The target was ClpS, the ATP-dependent Clp protease adapter protein from the Rhizobium/Agrobacterium group.

Target sequence: MSDNGIALKPKTKSKPKLDRPKLYKVILFNDDYTPREFVVMILKAVFRMSEEVGYRVMMTAHKLGSSVVVVCTKDIAETKVKEAMDYAKEAGFPLMLTAEPEE

Starting nanobody binder, numbered sequentially along its chain: QVQLQESGGGLVQPGGSLRLSCAASGFTSDFPFMYWVRQAPEKGLEWVSTIDIERDDKYYKDSVKGRFTVSRDNAKNTLYLQMNSLKPEDAAQYYCAKVSLNGGGPSNPIFGAGYRGQGTQVTVSS

Predicted complex (target, then binder):
Amino acid sequence: MSDNGIALKPKTKSKPKLDRPKLYKVILFNDDYTPREFVVMILKAVFRMSEEVGYRVMMTAHKLGSSVVVVCTKDIAETKVKEAMDYAKEAGFPLMLTAEPEE
Amino acid sequence: QVQLQESGGGLVQPGGSLRLSCAASGFTSDFPFMYWVRQAPEKGLEWVSTIDIERDDKYYKDSVKGRFTVSRDNAKNTLYLQMNSLKPEDAAQYYCAKVSLNGGGPSNPIFGAGYRGQGTQVTVSS
């Protein structure tokens, strides 16, 4: 009579998560002080949008309260947000952008 | 480290008042703007108010002008939002935010170039 003991199976290893750089959404907020033409100028100069794309992004923020401008890496997003808000501050406008993780 | 903590939310009837507070610490930013934003259920974040703490310039969303007042304590570490004549459409989670020049610490990175707290809930009963 032989022992047919079954070896205890090893626990399944956790899959390593793929550590890709997290992407960040840059979000433009609508406010009631910043002129529409200034917003489009910022989107063209800082985010390299065409005038048509910049206008659509600005109008989306106007209609919905905010709009996603771009998805990029954290360092790029934070740099561009600061650059855009610095221009607005120098011009005397309270324009707000943020960057937040996409997931 | 950098921290923002909101408080002062609660349940209020229409026409009532609340005073929100934002305690800020650990910031090394020289960018002078602080912000109030809000988020209603199933809606995106919405700008409410900005204060330039250097010039004491104050900016308000049109729908809250005359009802909300942003201010800062003389101690310079606390931002306030006095909310009067509250309406059902003001019900939301309220956040303060501030930009950090150094990219900030890990306390709440949701506003990438800036920091915001966990928020405080404002509920207006109908």

Every structure and binding outcome described here was predicted by computation, and none was measured.

Trial 1 made F31K+I110P+A113S in the starting binder. F31, in CDR1, lay against the target's helical M85, D86 and K89. In CDR3, I110 grazed target A99 and P101, and A113 rested on target E78 and V81. Carrying these changes, the binder was predicted to attach far less firmly, so the start remained the running best. No reliable bound arrangement emerged, and this trial alone could not divide the blame.

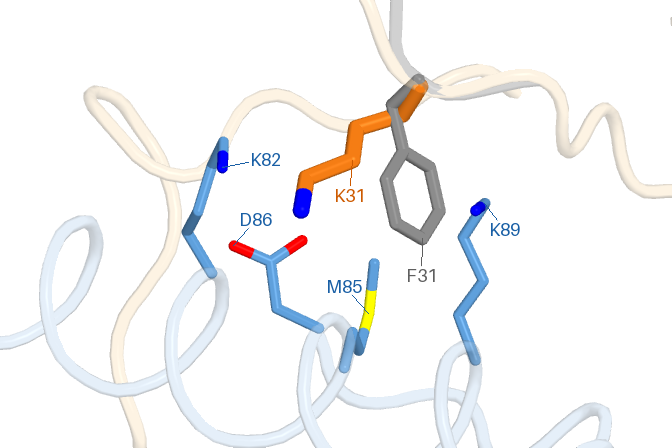
F31K laid onto the earlier pose, with the old side chain gray, the new one orange and target K82, M85, D86 and K89 blue. Only one of the repeated predictions is pictured each time, with dashes for its possible hydrogen bonds; the text follows the consensus of the predictions, so the two can differ.

Trial 2 made G112L in CDR3, where glycine brushed target E78, A99 and E100. The variant was expected to associate less readily than the running best and was dropped. Leucine did settle against target E78, but the added bulk or lost backbone freedom may have outweighed that contact.

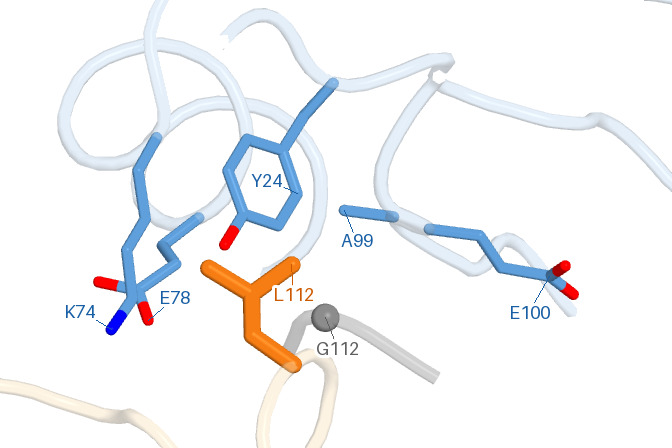
G112L near target Y24, K74, E78, A99 and E100.

Trial 3 made F31K alone, replacing the ring that covered target M85, D86 and K89. Compared with the running best, it produced far looser predicted binding. The binder could not be placed with confidence. Lysine probably gave up a broad nonpolar contact while bringing positive charge near target K89, and this change could by itself have accounted for trial 1.

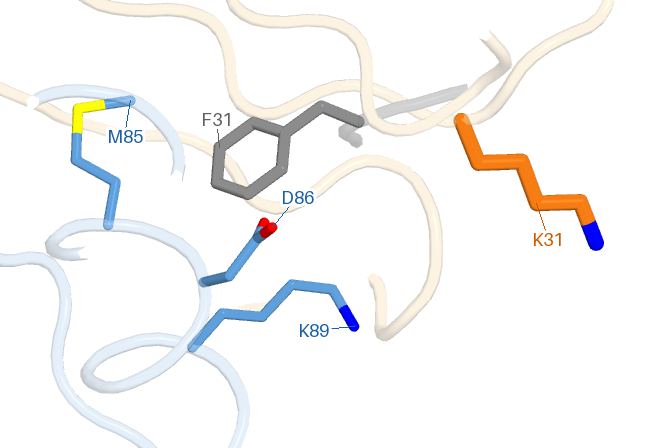
F31K laid onto the earlier pose, beside target M85, D86 and K89.

Trial 4 made F31G, removing the same side chain from target M85, D86 and K89. The change was predicted to hurt binding greatly and left no dependable pose. Since glycine adds no charge, loss of the ring's packing was a likely cause shared with F31K.

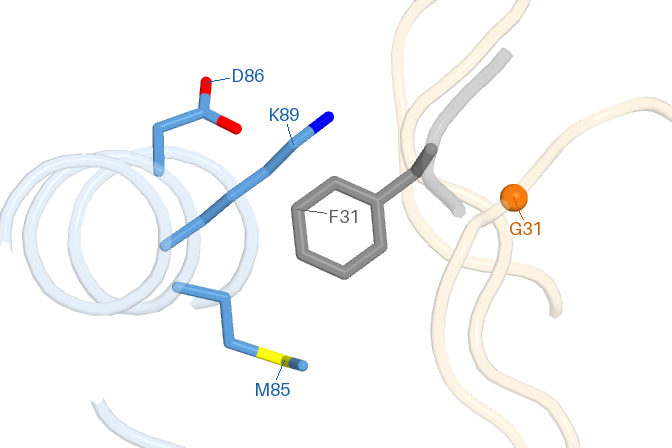
F31G beside target M85, D86 and K89.

Trial 5 made Y35N+Y59S+I110Q. Y35, in CDR1, contacted target M85 and M96; Y59, in CDR2, lay on target Y33 and P94; and I110 skimmed target A99 and P101. The computation put this binder as likely much looser than the running best. Its placement was uncertain. Trading aromatic rings for small polar groups plausibly stripped away nonpolar packing, although none of these changes was tested alone.

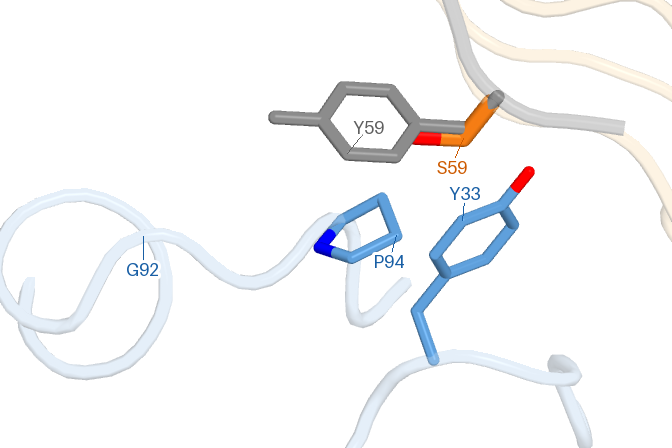
Y59S laid onto the earlier pose, near target Y33, G92 and P94.

Trial 6 made Y59S+L101F+I110M. Y59 met target Y33 and P94, L101 in CDR3 leaned on target K82, and I110 lightly touched target A99 and P101. Predicted binding after these changes was far weaker, with no trustworthy contacts to inspect. Sharing Y59S with trial 5 made that change a suspect, without establishing it as the cause.

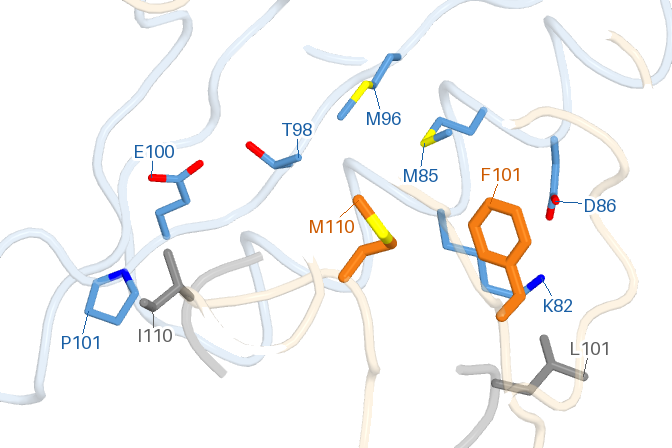
L101F+I110M with target residues including K82, M85, T98 and P101.

Trial 7 made G112V at the glycine bordering target E78, A99 and E100. With valine there, the binder was expected to attach far less firmly, and no convincing complex formed. Both leucine and valine had now fared worse, suggesting that this loop position needed glycine's small size or flexibility. Valine branches close to the backbone, which may explain its larger penalty.

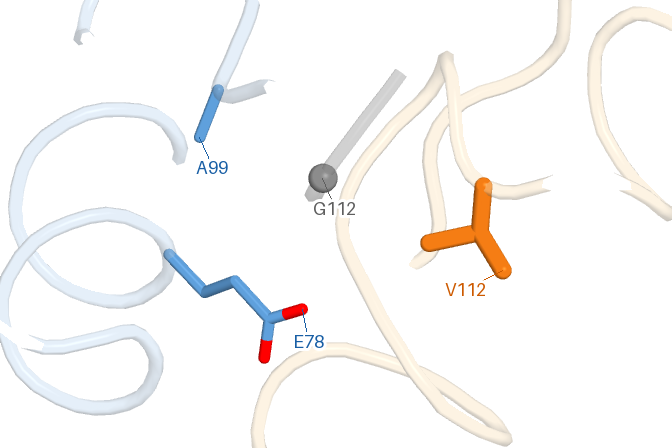
G112V laid onto the earlier pose, beside target E78 and A99.

Trial 8 made G103L+I110P+A113S, all in CDR3. G103 just reached target E78, I110 grazed target A99 and P101, and A113 sat against target E78 and V81. The variant was predicted to associate far less readily than the running best, and its pose was unresolved. Removing a glycine and adding a proline may have restricted the loop, while serine may have suited nonpolar target V81 poorly.

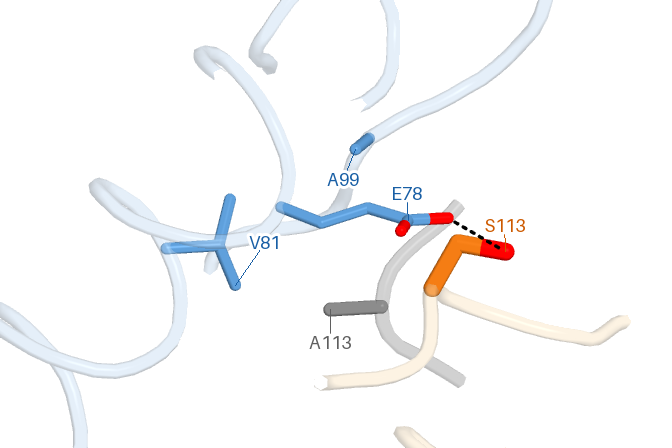
A113S near target E78, V81 and A99.

Trial 9 made Y35I, where tyrosine lay against target M85 and M96. Relative to the running best, this gave far looser modelled binding and no reliable placement. Isoleucine is hydrophobic, so that property alone seemed insufficient. Methionines pack well against aromatic faces, and losing the ring's reach and shape could explain this result and contribute to that of trial 5.

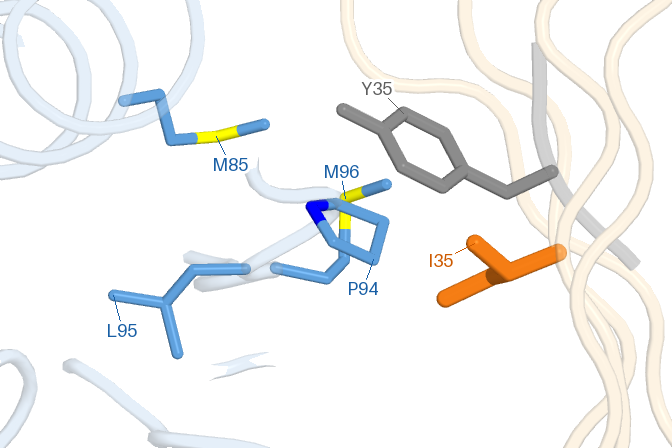
Y35I near target M85, P94, L95 and M96.

Trial 10 made F31E+F111Q+G112E. F31 covered target M85, D86 and K89; F111, in CDR3, contacted target F29, M96 and T98; and G112 brushed target E78, A99 and E100. Together the changes were predicted to hurt binding severely, and the new contacts could not be determined. Lost aromatic packing, the loss of glycine and glutamates placed near acidic target residues were all possible causes.

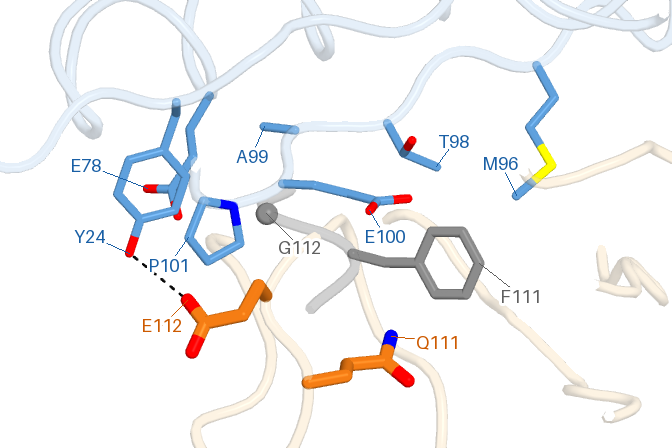
F111Q+G112E with target residues including E78, M96, T98 and E100.

Trial 11 made V99M in CDR3, where valine touched target M85. By the prediction, this binder was likely tighter than the running best, and V99M was carried forward. Methionine kept the contact with target M85, and its longer, flexible side chain may have fitted that surface more closely.

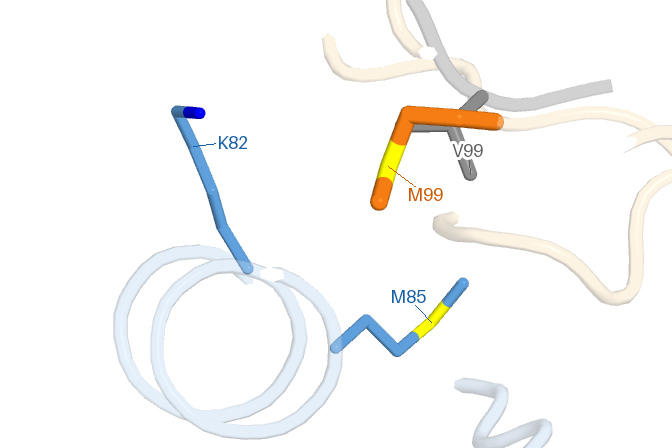
V99M beside target K82 and M85.

Trial 12 added F31L+P32I+R55P to the V99M design. F31 now rested on target M85 and K89, neighbouring P32 met target K89, and R55 in CDR2 grazed that same lysine. Computed binding afterwards was far weaker, without a credible pose. Losing the ring fitted the earlier results at binder position 31, but removing one proline and introducing another could also have reshaped the loops.

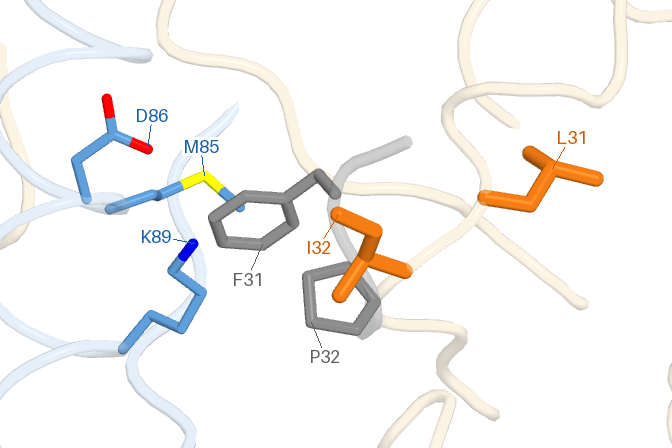
F31L+P32I laid onto the earlier pose, beside target M85, D86 and K89.

Trial 13 made L101G+I110V+F111T in CDR3. In the V99M design, L101 and I110 had no consistent target contact, and F111 only skimmed target E78, T98 and A99. Carrying these changes, the binder was predicted to attach more firmly, and it became the running best. G101 made no lasting contact, V110 brushed target K74 and E78, and T111 settled against target E78. Trimming underused hydrophobic side chains may have suited this charged edge of the target, though no single change could take the credit.

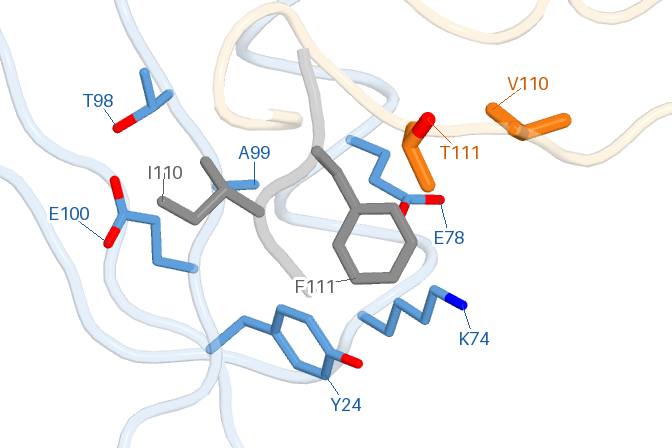
I110V+F111T with target residues including K74, E78, T98 and A99.

Trial 14 made V110L, lengthening the valine that lightly touched target K74 and E78. The variant was expected to associate far less readily than the running best. Leucine held no consistent contact, and the binder shifted, bringing its F33 onto target F93 and its W47 onto target D32. The contacts did not explain so large a loss, particularly as the similarly sized isoleucine had been tolerated in earlier designs.

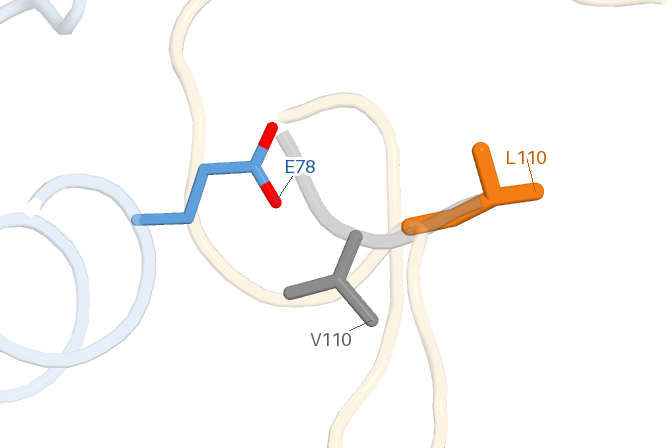
V110L near target E78.

Trial 15 made F31Y+K58F+A113V. F31 lay on target M85 and K89, K58 in CDR2 grazed target Y33, and A113 now rested on target M85. Against the running best, the combination produced far looser predicted binding. The pose moved: Y31 kept target K89 but lost M85, V113 met target E78 instead of M85, and binder F33 lost target P94. F58 still only brushed target Y33. Extra bulk around target M85 may have displaced the binder.

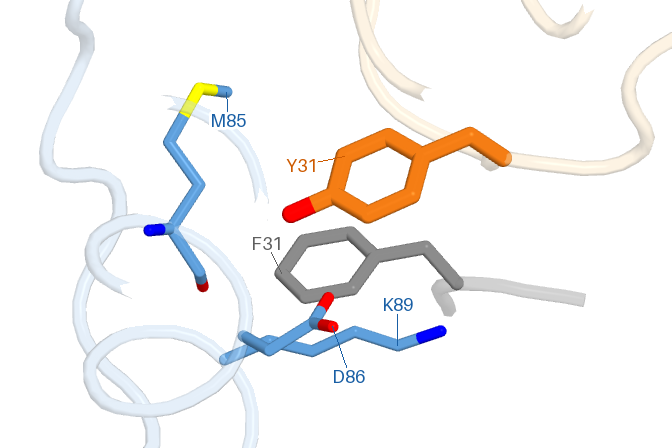
F31Y from the combined variant, beside target M85, D86 and K89.

Trial 16 made F31Y alone, adding a hydroxyl to the ring that contacted target M85 and K89. The change was predicted to hurt binding greatly. Tyrosine kept both contacts and gained a hydrogen bond to the backbone of target M85, so the contacts offered no clear explanation. Taking the hydroxyl out of water may have cost more than that bond returned.

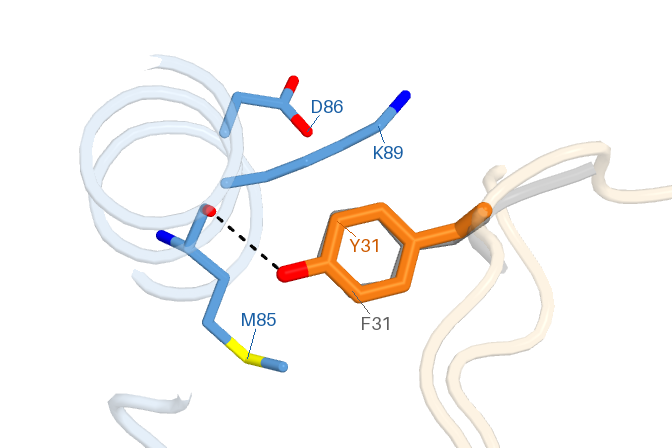
F31Y alone, beside target M85, D86 and K89.

The overall best was the trial 13 design, carrying V99M+L101G+I110V+F111T. It was predicted to bind far better than the start, with moderate confidence in its modelled interface.

Final sequence: QVQLQESGGGLVQPGGSLRLSCAASGFTSDFPFMYWVRQAPEKGLEWVSTIDIERDDKYYKDSVKGRFTVSRDNAKNTLYLQMNSLKPEDAAQYYCAKMSGNGGGPSNPVTGAGYRGQGTQVTVSS

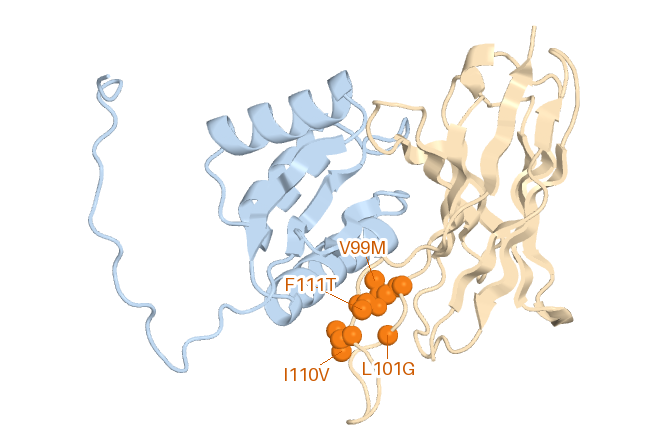
The whole final complex, with the target pale blue, the binder pale orange and the side chains changed by V99M+L101G+I110V+F111T as orange spheres.

The predictions favored aromatic and nonpolar packing around target M85, K89, P94 and M96. Single changes supported phenylalanine at binder position 31, tyrosine at 35 and methionine at 99, which in the final model reached target K82 as well as M85. Binder P32, F33, V37 and T50 completed that patch, and L45 met target F29. Binder W47, Y59, Y60, D62 and K65 held the target's D31 to Y33 loop, partly through backbone hydrogen bonds, and binder R116 formed a salt bridge with target E100. None of these supporting residues was changed alone.

In CDR3, the predictions favored modest side chains toward the edge around target E78: V110 and T111, introduced together with G101, and the retained G112 and A113. They disfavored lysine, glycine and even tyrosine at binder position 31, isoleucine at 35, leucine at 110, and leucine or valine at 112.